Designing a minibinder against a Weissella soli glutamate ligase domain

A lone tryptophan, carried on a β-strand, is the most distinctive residue of the site considered here. It belongs to a glutamate ligase domain-containing protein from Weissella soli, and the sequence shown may be just one domain of that protein. The binder is a helical miniprotein of 66 residues. All structures and binding outcomes here are computed predictions, not measurements.

Target sequence: LAVGLAQAALTENRTEWLPGNFGGRILSDVYNSNPTAAKEVLTFFAAAPTRGRRIAVLGDMLELGEAGPALHAALAEVLNPTTIQKVYLVGSIIESLEQALKDSYPAGAVSRFDKDAKAALTTVLENELTADDIILFKGSHGIHLEDIVTKLRQ

Starting binder: MSEEEKIRELLRRRFGNLSEEEFEEFFEFALRYYEIKKANGEDVDIEKMLDFEKAYRFFRLFRKSQ

A model of the two together, with the target as the first chain:
């Protein structure tokens, strides 16, 4: 039990809910990312209470080798437009997930940005987010999604 | 008894120290989490408390940020 609590605390210390300057809440999980962790946090996020939308911002999971594209696409298994209504993707490897979501998400609900276009994504989010929304950020440390979180948090 | 009723009974025994308000909020979260895992094709065993212990820790983070 003590070992299980220590592992949960490590994950929870890197995963945190933050107040957003838009009035809603940010779930920030930007320091480690792998397929298992991403699926787990997405599943919990889909269950989180909200008065509005659940929005996910997902960055590339790095260092997955040749299996990377398929492992990104497999995240579609835990993404459903009825529970996570908008998905923003950051990076190139994660294009495989964009393709996997085409048939299940309505047009305009999934958008992909290059990793160097995070400022443009920040502007989109600043114009879109409301006080009723919650938003998740998940990706490898090397994608630097924390740059966006810093701009949106209180 | 339904799966929902089984889950509620299990959570009452394990998390019976929560206020009624907090328990109902956690139960709603836990039930949604369970249904999402089932919809994703995962075989969630109601009798395995580890999934619900993880759900509770996530739920506590959410409430703490209030």
């Amino acid at each position: 039990l003590a070992v299980g609590l220590a592992q949960a605390a490590l994950t929870e210390n890197r995963t945190e809910w933050l107040p957003g300057n838009f009035g809603g809440r940010i779930l920030s999980d930007v320091y480690n990312s792998n397929p298992t962790a991403a699926k787990e946090v997405l599943t919990f996020f889909a269950a989180a209470p909200t008065r509005g939308r659940r929005i996910a911002v997902l960055g590339d999971m790095l260092e997955l080798g040749e299996a990377g594209p398929a492992l990104h696409a497999a995240l579609a298994e835990v993404l459903n437009p009825t529970t996570i209504q908008k998905v923003y993707l950051v990076g190139s490897i994660i294009e495989s997930l964009e393709q996997a979501l085409k048939d299940s998400y309505p047009a305009g609900a999934v958008s992909r940005f290059d990793k160097d276009a995070k400022a443009a994504l920040t502007t989109v989010l600043e114009n879109e987010l409301t006080a009723d929304d919650i938003i998740l950020f998940k990706g490898s440390h090397g994608i630097h999604l924390e740059d966006i979180v810093t701009k949106l948090r209180q | 008894m339904s799966e929902e009723e089984k889950i509620r009974e299990l959570l009452r025994r394990r998390f019976g120290n929560l206020s009624e308000e907090e328990f109902e909020e956690f139960f709603e979260f836990a039930l949604r989490y369970y249904e999402i895992k089932k919809a994703n094709g995962e075989d969630v065993d109601i009798e395995k408390m580890l999934d619900f212990e993880k759900a509770y820790r996530f739920f506590r983070l959410f409430r703490k940020s209030q």

In the starting model, two binder helices meet the target. From helix 2, F29, R32, Y33 and I36 cover a helical stretch of the target that includes T43, F44, A46 and A47, while N40 reaches target V78. From helix 3, K54 forms a salt bridge with target E40, F58 lies against target W17, L27 and F44, and F62 and S65 meet target W17 and R25. Every mutation is in the binder, and each mutant is built on the best design so far and compared with it.

1. If N40D and R57E are engineered into the binder, the target is predicted to find it a looser partner. Binder N40 rests against target V78, whereas D40 only grazes V78 and E77. Position 57, on helix 3, makes marginal contact with either side chain. A carboxylate near target E77 may be unwelcome, although the two mutations cannot be judged separately. Neither is kept.

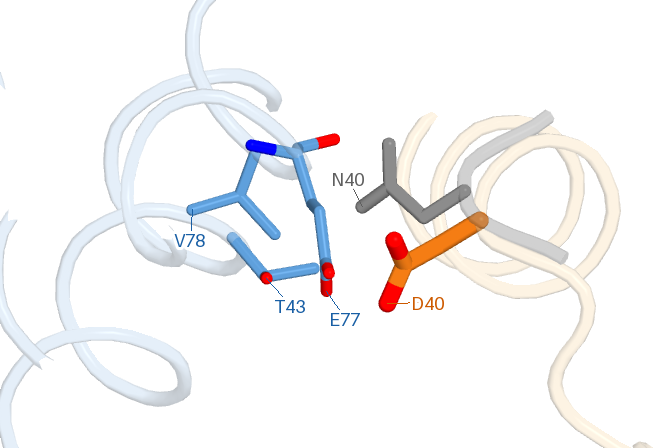
The N40D mutation beside target T43, E77 and V78, with the old side chain in gray, the new one in orange and target residues in blue. Throughout, dashed lines are the polar contacts of just the one model drawn; the text counts only contacts that most of the models share.

2. K37H probably makes a much worse binder. Lysine and histidine both just brush target T43 from helix 2, but in the mutant binder N40 loses its contact with target V78. So small a change in contacts does not readily explain so large a predicted loss. K37 stays.

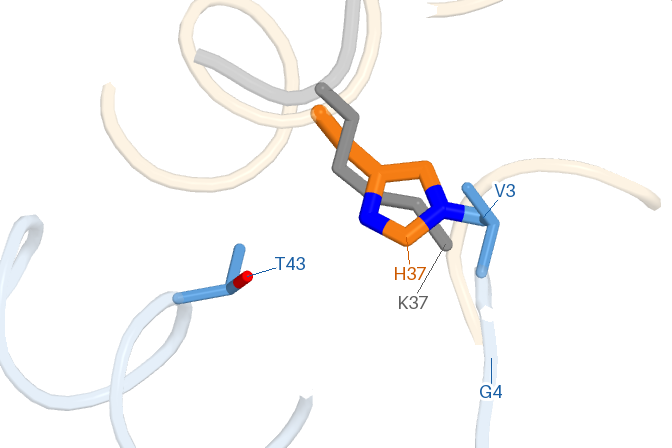
The K37H mutation, shown with target V3, G4 and T43.

3. N40R together with Q66R likely favors complex formation. Like the asparagine, R40 touches target V78, but it also lies along target T43 and hydrogen-bonds to both T43 and the V78 backbone. Binder K37 now meets target T43, and binder A55 meets target F44. At the binder's C-terminus, R66 brings a positive charge near target R25, which Q66 only skims. The reach and hydrogen-bond donors of R40 are the more plausible source of the gain, though neither mutation is tested alone. Both are carried forward.

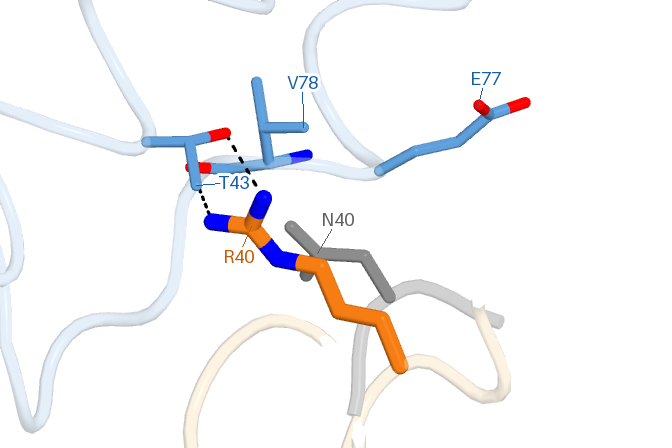
The N40R mutation, shown with target T43, E77 and V78.

4. With F29M and A55K, predicted binding suffers badly. M29 retains the phenylalanine's contacts with target A47 and A48 and adds F44 and P49. On helix 3, however, A55 sits against target F44, while K55 makes only glancing contact with target T15 and E40. The binder shifts, bringing its F52 and Y56 onto the target but breaking the K54 salt bridge and the hydrogen bond from R40 to the target V78 backbone. A long, charged side chain may fit poorly beside F44, although F29M could share the blame. Both are dropped.

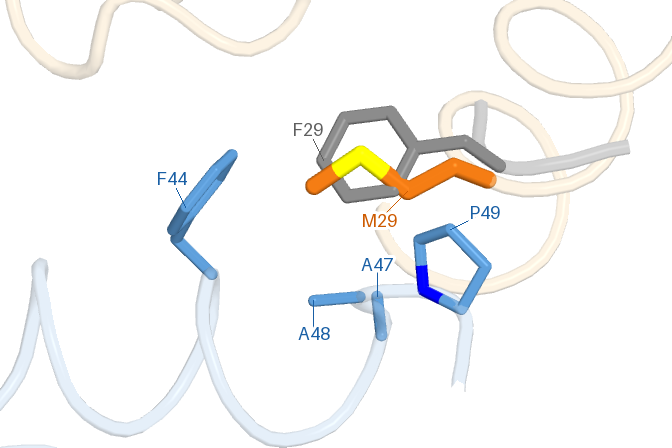
The F29M mutation, shown with target F44, A47, A48 and P49.

5. The mutant carrying K54L and F58I is expected to associate far less readily than the best design so far. It cannot be placed reliably on the target, so its contacts are unknown. Leucine cannot replace the salt bridge from binder K54 to target E40, and isoleucine lacks the broad ring that F58 sets against target W17, L27 and F44. Either loss could matter, and neither mutation is kept.

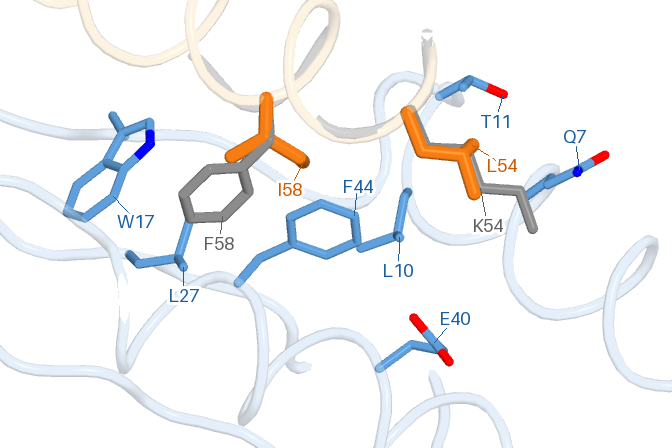
The F58I and K54L mutations, with target residues including W17, L27, E40 and F44.

6. If F29W and R66K are introduced, the target is predicted to hold the binder more loosely. W29 still covers target A47 and A48, and it adds contact with P49 and a hydrogen bond to the F44 backbone. K66 lies against target R25, close to where R66 places its charge, and binder F58 gains contact with target T15. These apparent gains do not explain the result, a reminder that additional contacts need not improve a design. F29 and R66 remain.

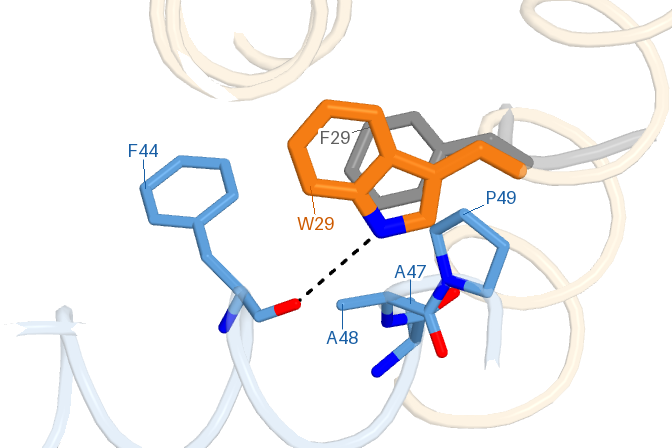
The F29W mutation, shown with target F44, A47, A48 and P49.

7. R40A with F58Y probably gives a far weaker binder. A40 touches target E77 but gives up the arginine's hydrogen bonds to T43 and V78. Y58 keeps target F44 and meets E40, yet leaves W17 and L27, perhaps because its hydroxyl is poorly suited to that nonpolar patch. Binder K54 and A55 also come away from target F44. Both helices lose contacts, so the cost cannot be assigned to one mutation, and the pair is discarded.

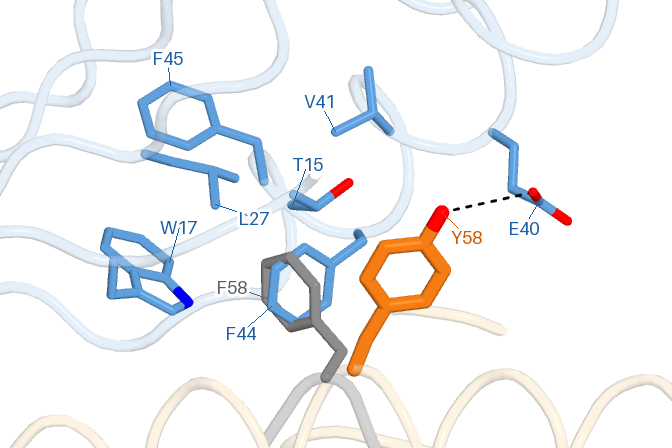
The F58Y mutation, with target residues including W17, L27, E40 and F44.

8. F29N combined with F58D likely disfavors complex formation strongly. No dependable bound arrangement emerges. The mutations remove the binder rings that cover target A47 and A48 on one side and W17, L27 and F44 on the other. Small polar side chains would cover these surfaces poorly, and burying an aspartate without a partner is generally costly. Both phenylalanines stay.

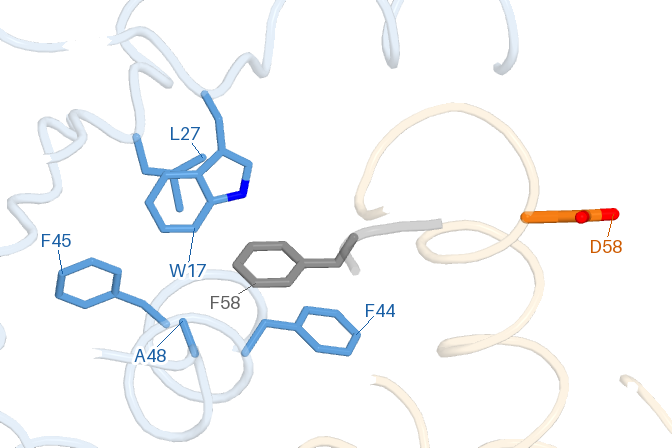
The F58D mutation, with the mutant superimposed on the earlier design's pose beside target W17, L27, F44, F45 and A48.

9. With Y33L, predicted binding improves. The tyrosine on helix 2 contacts target T43 and F44, and leucine keeps both while adding A47. Binder K54 also settles against its salt-bridge partner, target E40, although binder A55 leaves target F44. A compact, branched hydrocarbon seems to fit this face of the target helix better than a large phenolic ring. The mutation is carried forward.

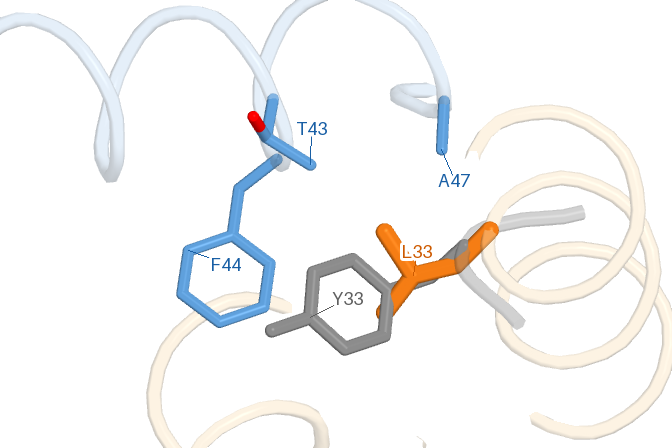
The Y33L mutation, shown with target T43, F44 and A47.

10. The mutant carrying L61H and F62W is expected to associate more readily than the best design so far. Near the end of helix 3, L61 hardly reaches target T15 and W17, whereas H61 lies against E16 and W17. W62 keeps the phenylalanine's contacts with target W17, R25 and P49, and it makes a backbone hydrogen bond to R25. The two rings may enclose target W17 more fully, but their separate contributions are unknown. Both are carried forward.

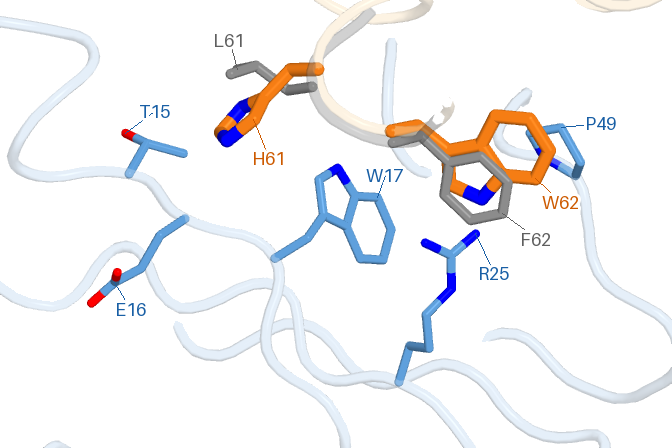
The F62W and L61H mutations, shown with target T15, E16, W17, R25 and P49.

11. If R40Y and R57I are built in, the target is predicted to find the binder a far looser partner. The mutant has no trustworthy placement on the target. Binder R57 has no stable contact to lose, while R40 hydrogen-bonds to target T43 and touches V78. A rigid tyrosine may be unable to follow the arginine's path, although R57I might also affect the binder itself. Neither is kept.

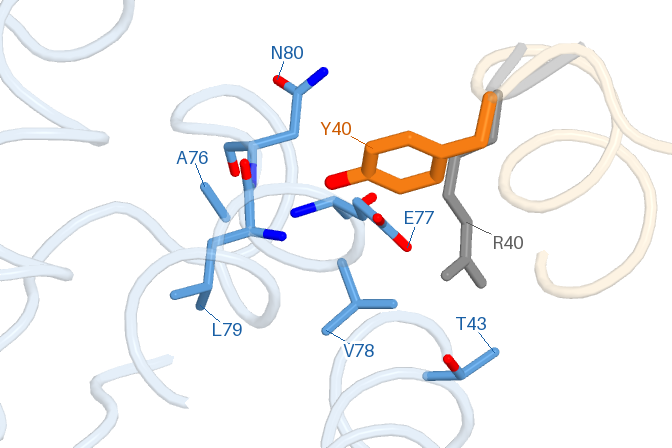
The R40Y mutation, with the mutant superimposed on the earlier design's pose beside target residues including T43, E77 and V78.

12. R32N is probably a much poorer binder. On helix 2, both side chains touch target A47, and position 32 hydrogen-bonds to the A47 backbone in each case. Asparagine even removes a positive charge from the vicinity of target R54. Elsewhere, binder K37 loses target T43, binder F58 loses target A48, and binder R66 moves against the like-charged target R25. The long arginine may help seat the whole binder, but its own contacts do not explain the loss. R32 stays.

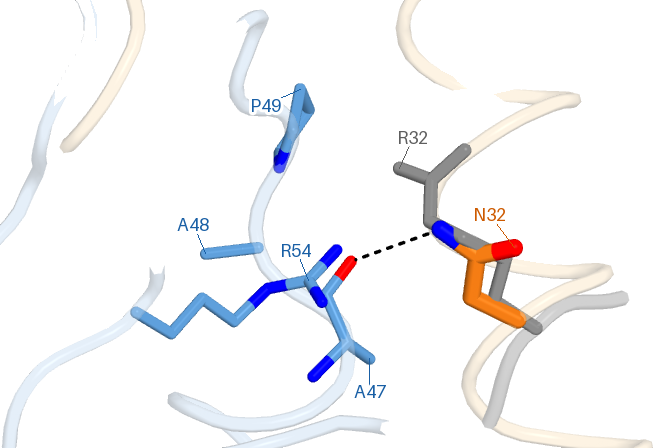
The R32N mutation, shown with target A47, A48, P49 and R54.

13. N17D together with E25Y likely works strongly against complex formation. Neither binder position, 17 in a loop or 25 on helix 2, makes lasting contact with the target before or after mutation. Binder I36 loses target T83, and binder R66 approaches target R25. An indirect effect on the binder's shape is possible, but the contacts offer no clear cause. Both mutations are dropped.

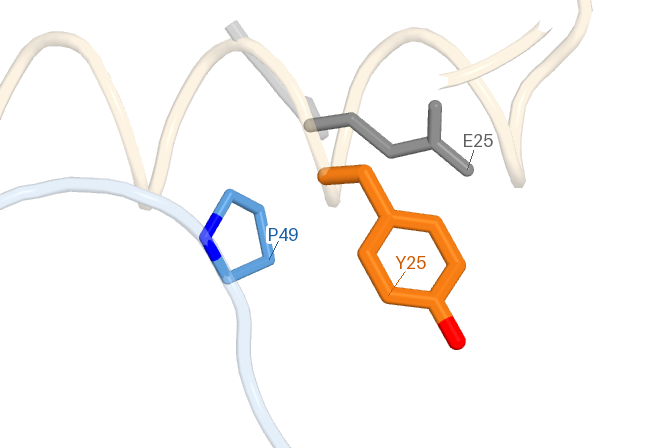
The E25Y mutation, shown with target P49.

14. With L33M, predicted binding suffers. Methionine touches the same target residues as leucine, namely T43, F44 and A47, so the difference presumably lies in the quality of the fit. Leucine is branched and less flexible than methionine, and less bulky than the original tyrosine, which may be why it fares better than either. L33 stays.

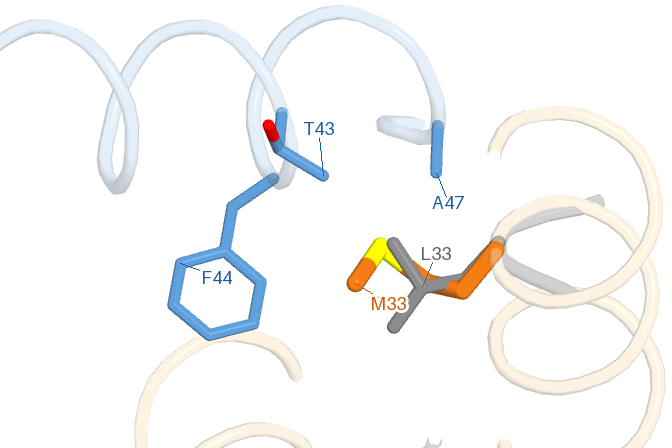
The L33M mutation, shown with target T43, F44 and A47.

15. The E3D mutant is expected to associate about as readily as the best design so far. Position 3 lies on binder helix 1 and has no steady contact with the target in either form. A neutral result is reasonable for a mutation that preserves charge away from the interface. It is not adopted.

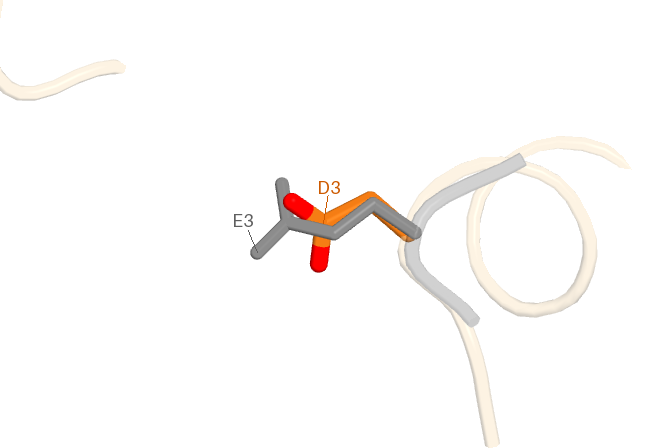
The E3D mutation, with no target residue near enough to be drawn.

16. If F58Q is introduced, the target is predicted to find the binder a much looser partner. F58 lies against target W17, L27, F44 and A48. Glutamine keeps F44 and hydrogen-bonds to W17 but loses the rest of this packing, and binder I36 leaves target T83. Because the mutation is made alone, it gives the clearest evidence at this position that a hydrogen bond is a poor exchange for broad nonpolar contact. F58 stays.

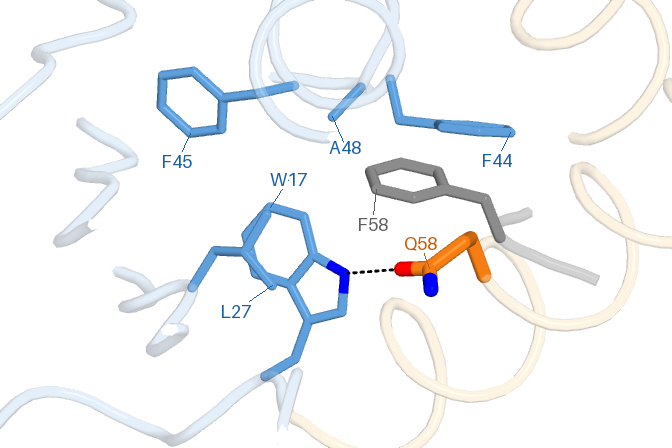
The F58Q mutation, shown with target W17, L27, F44, F45 and A48.

The best design overall is mutant 10, which carries Y33L, N40R, L61H, F62W and Q66R. Its interface is modelled with confidence, and it is predicted to bind far better than the starting design.

Final binder: MSEEEKIRELLRRRFGNLSEEEFEEFFEFALRLYEIKKARGEDVDIEKMLDFEKAYRFFRHWRKSR

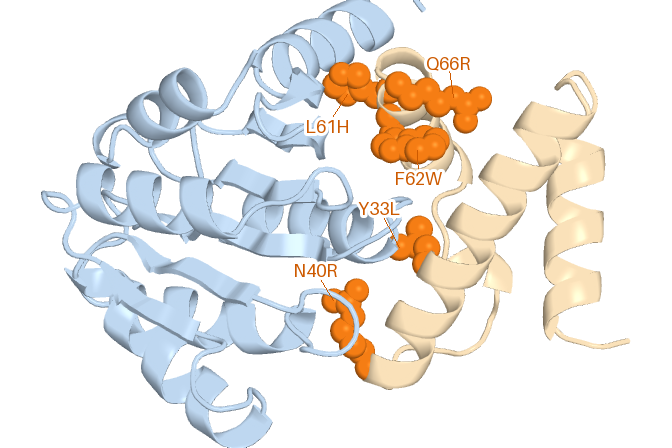
The whole final complex, with the target in pale blue, the binder in pale orange and the side chains that differ from the start as orange spheres.

Against this target, the predictions favor a nonpolar core bordered by long, basic side chains. In the core, they favor phenylalanine at binder position 58, against target W17, L27, F44 and A48, and leucine at 33, against target T43, F44 and A47. Binder F29 and I36 extend this cover around target A47. Histidine at 61 and tryptophan at 62 are favored as a pair beside target W17, with binder W62 and S65 hydrogen-bonding to target R25.

At the border, the favored binder residues are R32 at target A47, K37 at T43, R40 at T43 and V78, and K54 paired with E40. The evidence for positions 29, 40 and 54 comes only from double mutants and is therefore less direct. The predictions argue against glutamine at 58, tyrosine or methionine at 33, asparagine at 32 and histidine at 37, and more tentatively against any other replacement of F58 or a lysine at 55. They also caution against judging a mutation by local contacts alone, since mutants that add a hydrogen bond, remove a like-charge pair or alter residues outside the interface can all fare worse.